# Mutating a nanobody against a DUF3168 protein

The starting design is a 118-residue nanobody modelled against a DUF3168 domain-containing protein from Chryseobacterium. All structures and effects here are computed, and none rests on a binding measurement.

Target: MSLTEKFDRKRAAQAGQQDGDSAKDYPKGGTIRYVSFVMLDGKREFFCYADLVRCEFNPEKNEIVLTFRGVASVSLKGQNLLLLYEQFQNQIPRQVICADKRYKDLNSENESFVFEIIIYAI

Starting design: QVQLQESGGGLVQAGGSLRLSCAASGTTYILDRMGWYRQAPGKERELVAGINKGGDTNYADSVKSRFTISRDNAKNTVYLQMNSLKPEDTAVYYCAALQYGEKVDFYWGQGTQVTVSS

Structure prediction before any mutation:
Amino acid sequence: MSLTEKFDRKRAAQAGQQDGDSAKDYPKGGTIRYVSFVMLDGKREFFCYADLVRCEFNPEKNEIVLTFRGVASVSLKGQNLLLLYEQFQNQIPRQVICADKRYKDLNSENESFVFEIIIYAI
Amino acid sequence: QVQLQESGGGLVQAGGSLRLSCAASGTTYILDRMGWYRQAPGKERELVAGINKGGDTNYADSVKSRFTISRDNAKNTVYLQMNSLKPEDTAVYYCAALQYGEKVDFYWGQGTQVTVSS
């Protein structure tokens, strides 16, 4: 997967700025970057990178904790997560997919693997 | 549905070599990871080697320097060259594949027997 595909910059509704035009039924153009979290049971949630105010990596727990201001905290557990942490620092991940822990061994040390995602809504 | 078909197993003398192949069918994707696990009688299935579509590899410590994994992305086929075989390498060898898509999909082959005689 190319870096461009991972970042997939989507144009998104530009927040809030209008000229008072009565024909404003469609969202204004702009680029908003999102990250999606896909759970083992198929549940999906996405958050705006604009709300990501803190990313913590705890190597002893093999855990990343993301804080989305006013929305949620997201806990990720897995292996090789320093790689994923560095990607978050540059807003690279478009999607984090939780996989069954039984399959972690197939991945190399050059790839992050996530086997637990917990979302704590505020 | 993705199907994995192994070939190349058999009986070989200690010190000998075998080359396993595993072809994937039933998909238009180049699979994100492919690899080999093995299971000896009475033991748990263990990783032997893995390789991603870019050629990045990992190996179990017990097979490093003796086994080489490779793949042909155009054929969606993974190979395991096994050199300097030992009786403890005797096992059923299973092809495995992992694909990241809308979710993570994992696939197993039916296995191929490798028997290394002293």
């Amino acid at each position: 997967m190319s870096l461009t595909e991972k970042f997939d910059r989507k144009r998104a509704a530009q927040a809030g700025q209008q000229d008072g035009d009565s024909a404003k039924d469609y969202p204004k153009g702009g680029t908003i970057r999102y990250v999606s979290f896909v759970m083992l049971d198929g549940k999906r949630e996405f958050f705006c990178y604009a709300d990501l105010v803190r990313c913590e990596f705890n190597p002893e727990k093999n855990e990343i904790v993301l804080t989305f201001r006013g929305v949620a905290s997201v806990s990720l557990k897995g292996q090789n997560l320093l790689l994923l942490y560095e990607q978050f620092q540059n807003q690279i991940p478009r999607q984090v997919i939780c996989a069954d822990k039984r399959y972690k061994d197939l991945n190399s040390e050059n790839e992050s693997f996530v086997f637990e995602i917990i979302i704590y809504a505020i | 549905q993705v199907q994995l078909q192994e070939s190349g197993g058999g009986l070989v003398q200690a010190g000998g070599s075998l080359r396993l192949s595993c072809a994937a069918s039933g998909t238009t994707y180049i699979l994100d990871r492919m690899g080999w696990y093995r299971q000896a009688p009475g033991k748990e299935r263990e990783l032997v080697a893995g390789i991603n579509k870019g050629g990045d590899t990992n190996y179990a410590d017990s097979v490093k320097s003796r086994f080489t994994i490779s793949r042909d992305n155009a054929k969606n086929t993974v190979y395991l060259q096994m050199n300097s075989l030992k009786p403890e390498d005797t096992a059923v060898y299973y092809c495995a594949a992992l694909q990241y898509g809308e979710k993570v999909d994992f696939y197993w082959g039916q296995g191929t027997q490798v028997t290394v005689s002293s």

Numbering is sequential along each chain, not an antibody scheme. The binder's Arg33, in CDR1, contacts target Leu106 and Asn107 and forms a salt bridge with Glu111. Framework Leu47 rests on target Asp105 and Leu106. In CDR2, Asn52, Asp56 and Asn58 hydrogen bond along the same target loop. In CDR3, the Glu102 backbone bonds to target Arg44, Val104 meets target Ile97 and Ala99, and Phe106 lies against target Tyr103 and Leu106.

Every mutation is in the binder and is made on the running best, initially the starting design.

## Phe106 to Trp

What does a larger ring do here?

Prediction: Computed binding goes far down. Phenylalanine sits against target Tyr103 and Leu106, whereas the mutant cannot be placed reliably. Tryptophan may be too bulky for this spot.

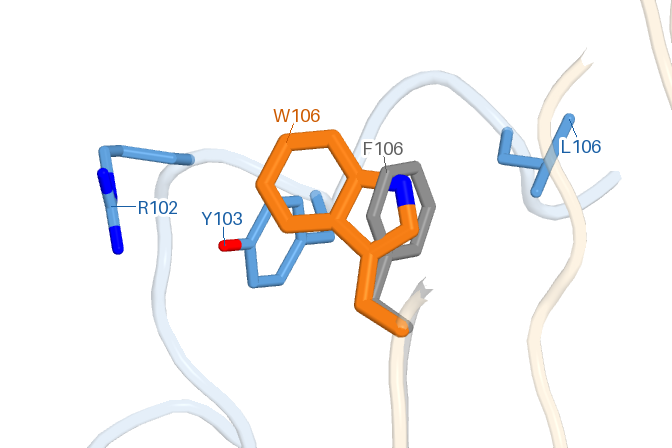
Phe106 to Trp, overlaid on the earlier pose, with the old side chain gray, the new one orange and target Arg102, Tyr103 and Leu106 blue. Throughout, dashed lines are the polar contacts of just the one model drawn; only those that persist from model to model count as bonds in the text.

## Glu102 to Ser

How does a short, neutral side chain compare?

Prediction: Predicted affinity is about level, so Glu102 stays. Both residues bond to target Arg44 through their backbone, which probably explains the tolerance. Binder Trp108 gains contact with target Tyr103.

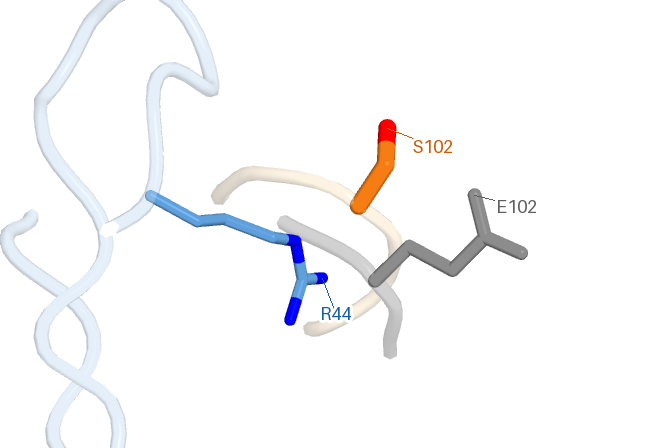
Glu102 to Ser, with target Arg44.

## Asn58 to Lys

What follows from adding a positive charge?

Prediction: Computed binding hardly moves, and Asn58 stays. Lysine keeps the hydrogen bond to the target's Asp105 backbone but loses contact with Ser108. Binder Arg33 also loses its bond to the target's Leu106 backbone.

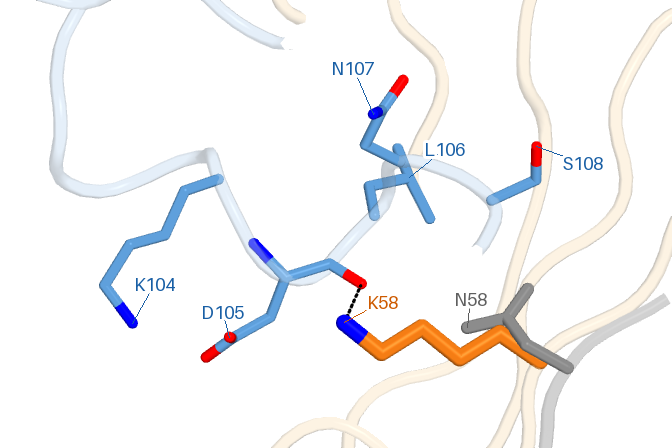
Asn58 to Lys, with target Lys104 through Ser108.

## Leu98 to Ile

How does an isomer fare in CDR3?

Prediction: The mutant is predicted to bind worse. Leucine only grazes target Leu106 and Asn107, yet isoleucine leaves the binding position uncertain. Branching nearer the backbone might disturb the shape of CDR3.

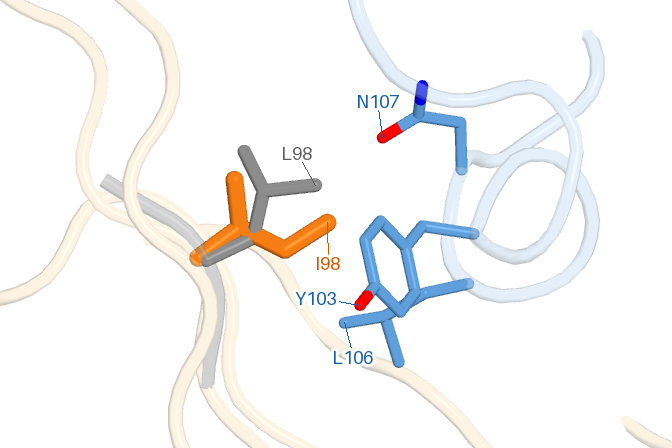
Leu98 to Ile, overlaid on the earlier pose, with target Tyr103, Leu106 and Asn107.

## Tyr100 to His

What about a smaller, more polar ring?

Prediction: Predicted affinity falls sharply. Tyrosine brushes target Ile97, Asn107 and Phe113, while histidine yields no dependable arrangement. These largely nonpolar neighbours may favor the larger ring, though such light contacts explain little.

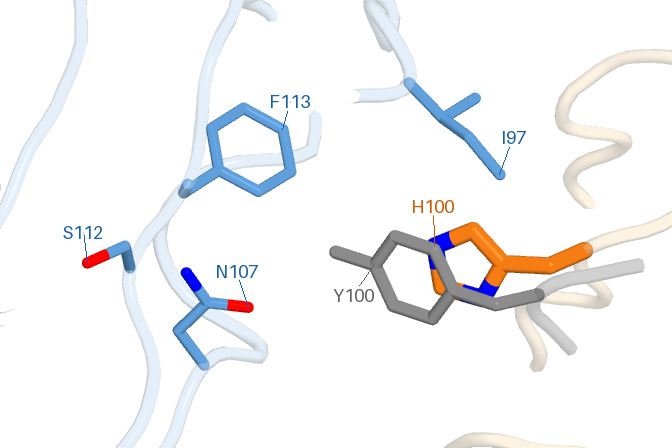
Tyr100 to His, with target Ile97, Asn107, Ser112 and Phe113.

## Asn58 to Phe

What happens when an aromatic ring replaces the amide?

Prediction: This mutant comes out ahead in the prediction and becomes the running best. The bond to the target's Asp105 backbone goes, and the ring spreads over target Leu106, Asn107 and Ser108. As the binder repositions, its Asn52 presses closer to target Glu111 and its Leu47 leaves target Leu106. Broad nonpolar coverage seems to outweigh the hydrogen bond.

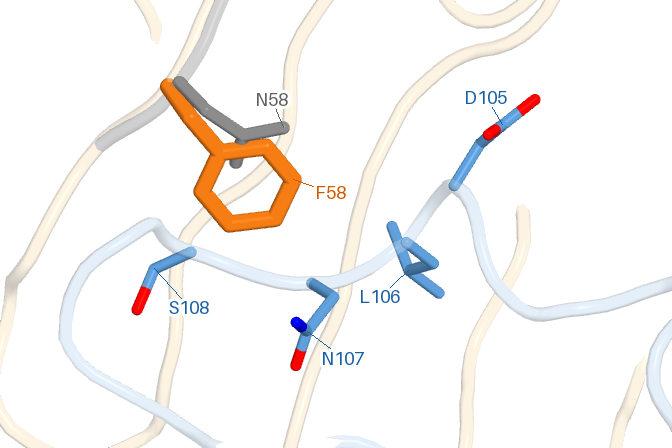
Asn58 to Phe, with target Asp105 through Ser108.

## Gly54 to Tyr

What does a large side chain do at this CDR2 site?

Prediction: Computed binding goes up, and Tyr54 joins the running best. Glycine has no lasting target contact, while tyrosine just reaches target Gln14 and the binder settles differently. That faint contact alone does not explain the gain.

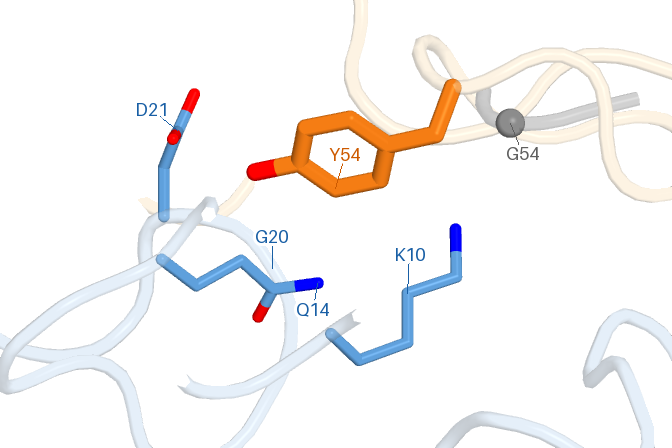
Gly54 to Tyr, with target Lys10, Gln14, Gly20 and Asp21.

## Arg33 to Thr and Val104 to Ala

How does shrinking both side chains play out?

Prediction: The pair is predicted to bind better, and both mutations enter the running best. Arg33's hydrogen bonds to target Leu106, Asn107 and Ser112 disappear, as does its salt bridge with Glu111, leaving threonine against Leu106. Ala104 keeps target Ala99 but loses Ile97.

The binder moves, bringing its Tyr37 onto target Leu106 and its Lys103 onto target Asp41 and Gly42, while its Asn52 eases away from target Glu111. Smaller side chains may allow a closer fit, but neither mutation can be credited alone.

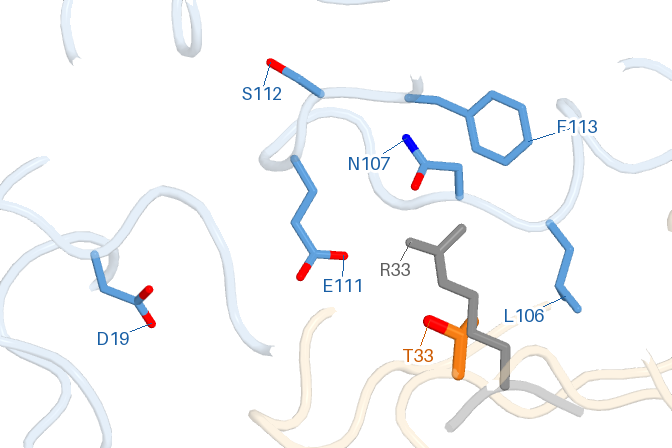
Arg33 to Thr, with target Asp19, Leu106, Asn107, Glu111, Ser112 and Phe113.

## Leu98 to Ala

What comes of trimming this side chain to a methyl?

Prediction: Predicted affinity falls steeply. Leucine lightly touches target Leu106 and Phe113, and with alanine the docking is unresolved. Since isoleucine also loses ground, both leucine's size and its shape probably matter.

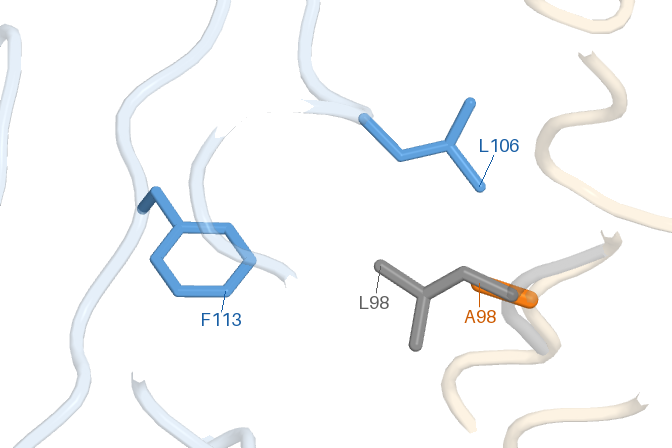
Leu98 to Ala, overlaid on the earlier pose, with target Leu106 and Phe113.

## Asp32 to Asn and Gln99 to Leu

What if one site loses its charge and another its polarity?

Prediction: Computed binding is essentially unchanged, and neither mutation is kept. Neither position holds a persistent target contact before or after, which fits the result.

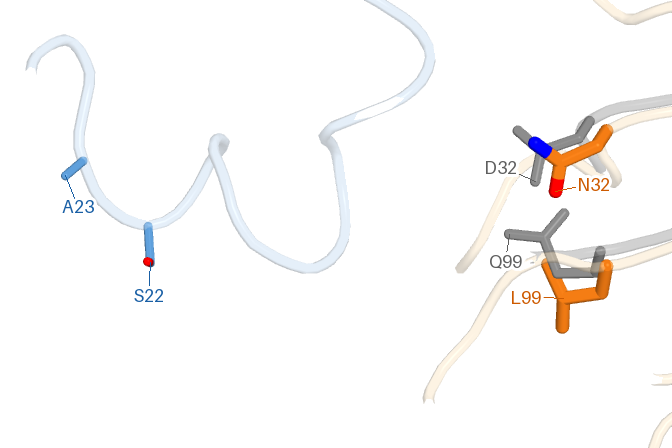
Asp32 to Asn and Gln99 to Leu, with target Ser22 and Ala23.

## Gly35 to Val

How does a branched side chain fare in CDR1?

Prediction: The mutant comes out far behind in the prediction. Glycine skims target Leu106, and with valine no reliable complex emerges. Valine may occupy room that the target's leucine needs.

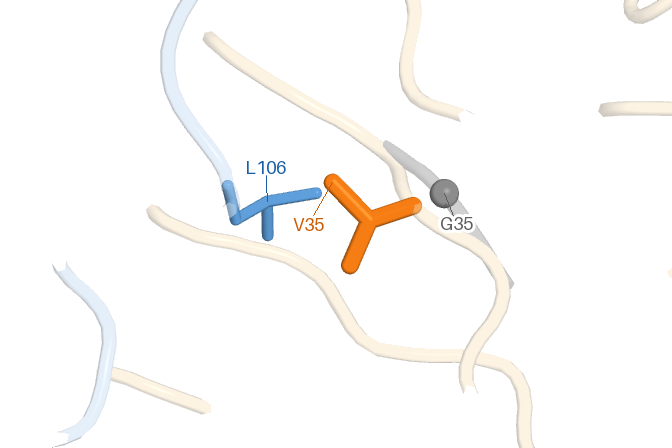
Gly35 to Val, overlaid on the earlier pose, with target Leu106.

## Thr33 to Gly

What does removing the side chain do?

Prediction: Computed binding goes down a long way. Threonine leans on target Leu106, but glycine only grazes target Tyr103. The binder shifts, and its Tyr54, Phe58 and Phe106 lose target Arg11, Ser108 and Leu106 respectively, though its Tyr37 gains a bond to the target's Arg102 backbone. Some side chain here seems necessary to seat the target loop.

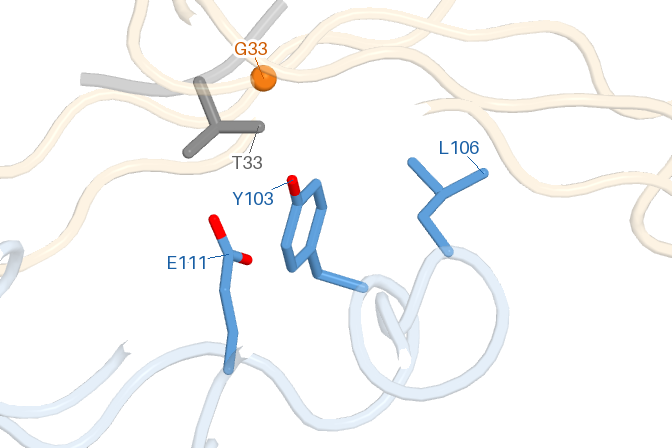
Thr33 to Gly, with target Tyr103, Leu106 and Glu111.

## Asp56 to Gly

What is the effect of dropping this acid?

Prediction: Predicted affinity falls. Aspartate's slight contacts with target Ser108 and Asn110 vanish. Binder Tyr37 gains a bond to the target's Leu106 backbone, but binder Tyr54 loses target Arg11, on which it rests in the running best. Glycine may loosen CDR2.

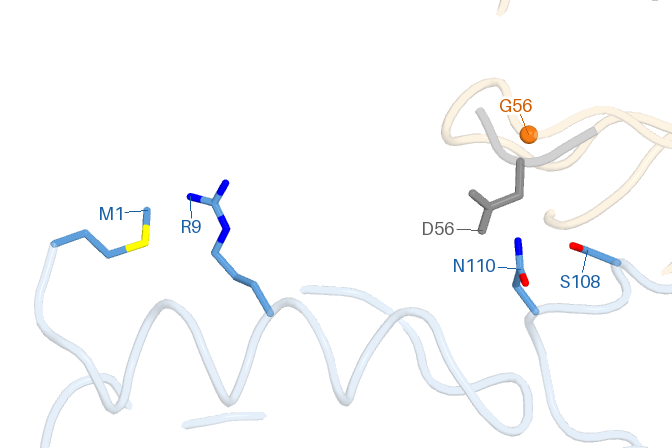
Asp56 to Gly, with target Met1, Arg9, Ser108 and Asn110.

## Phe58 to His and Ala104 to Ile

How do a polar ring and a bulkier aliphatic residue combine?

Prediction: Together they are predicted to bind far worse. Histidine keeps phenylalanine's contacts and adds bonds to the backbone of target Asp105, Leu106 and Asn107. Isoleucine reaches target Ile97 as well as Ala99, and binder Thr33 and Tyr100 bond to target Asn107.

However, binder Tyr54, Tyr100 and Lys103 lose target Arg11, Ile97 and Asp41 respectively. The extra hydrogen bonds apparently fail to compensate, and neither mutation can be singled out.

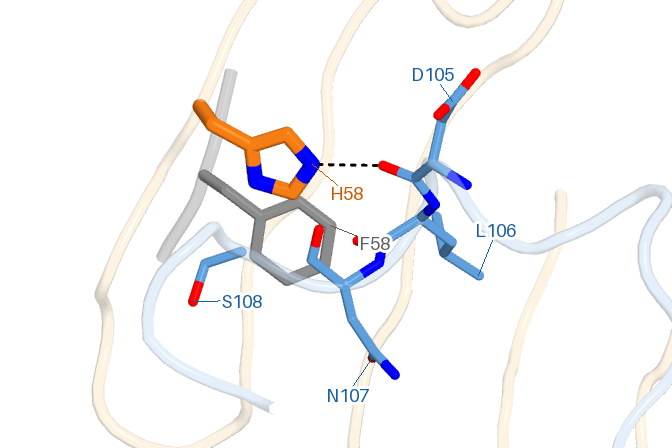
Phe58 to His, with target Asp105 through Ser108.

## Asn52 to Asp

What happens when this amide becomes an acid?

Prediction: Computed binding goes down heavily. Asparagine hydrogen bonds to target Glu111, whereas the mutant has no trustworthy placement. Aspartate likely cannot donate that bond and repels the glutamate.

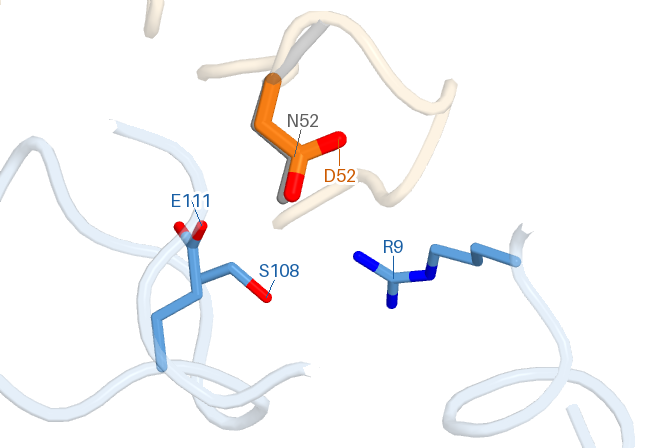
Asn52 to Asp, overlaid on the earlier pose, with target Arg9, Ser108 and Glu111.

## Ala96 to Val and Gly101 to Arg

What does enlarging these CDR3 residues do?

Prediction: Predicted affinity holds roughly steady, so neither is kept. Valine firms up alanine's faint contact with target Leu106. Glycine brushes target Arg44 and Ile97, arginine only Ile97. Binder Phe106 gains target Ala99 and Asp100, while binder Tyr54 loses target Arg11, so the changes may cancel.

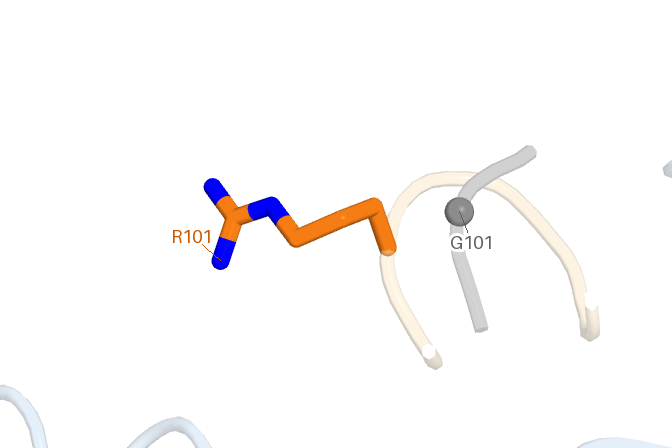
Gly101 to Arg, with no target residue close enough to be drawn.

## What this target wants from a binder

The best design combines Arg33 to Thr, Gly54 to Tyr, Asn58 to Phe and Val104 to Ala. It is predicted to bind far better than the start, with a confidently modelled interface.

Final design: QVQLQESGGGLVQAGGSLRLSCAASGTTYILDTMGWYRQAPGKERELVAGINKYGDTFYADSVKSRFTISRDNAKNTVYLQMNSLKPEDTAVYYCAALQYGEKADFYWGQGTQVTVSS

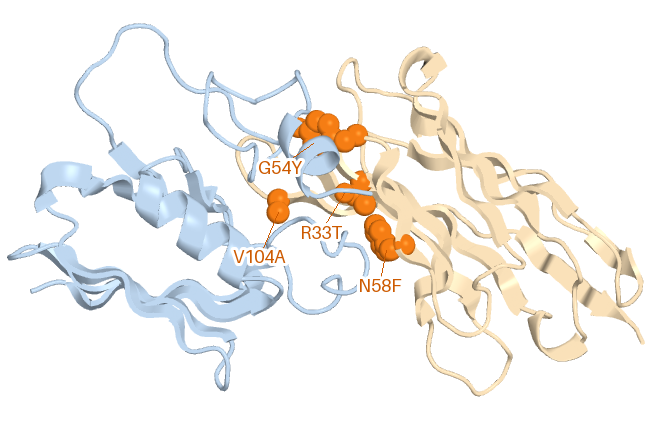
The final complex, with the target pale blue, the binder pale orange and side chains differing from the start as orange spheres.

The predictions favor a snug, largely nonpolar cradle around target Leu106, formed by binder Thr33, Tyr37, Leu47, Phe58 and Phe106. Around it, they favor binder Asn52 as a hydrogen bond donor to target Glu111, and binder tyrosines at 54 and 100 against target Arg11 and Ile97. A small binder residue at 104, tested alongside Thr33, suits target Ala99. Binder Lys103 meets target Asp41 and Gly42, and binder Trp108 meets target Tyr103. Binder Glu102 forms a salt bridge with target Arg44, although serine serves about as well in the starting design.

In the binder, the predictions favor keeping Gly35, Asp56 and Leu98 despite their light contacts. They argue against extra bulk at 35 or 106, glycine at 33 or 56, an acid at 52, histidine at 100, and pairing His58 with Ile104. Overall, they appear to reward close fit more than added hydrogen bonds.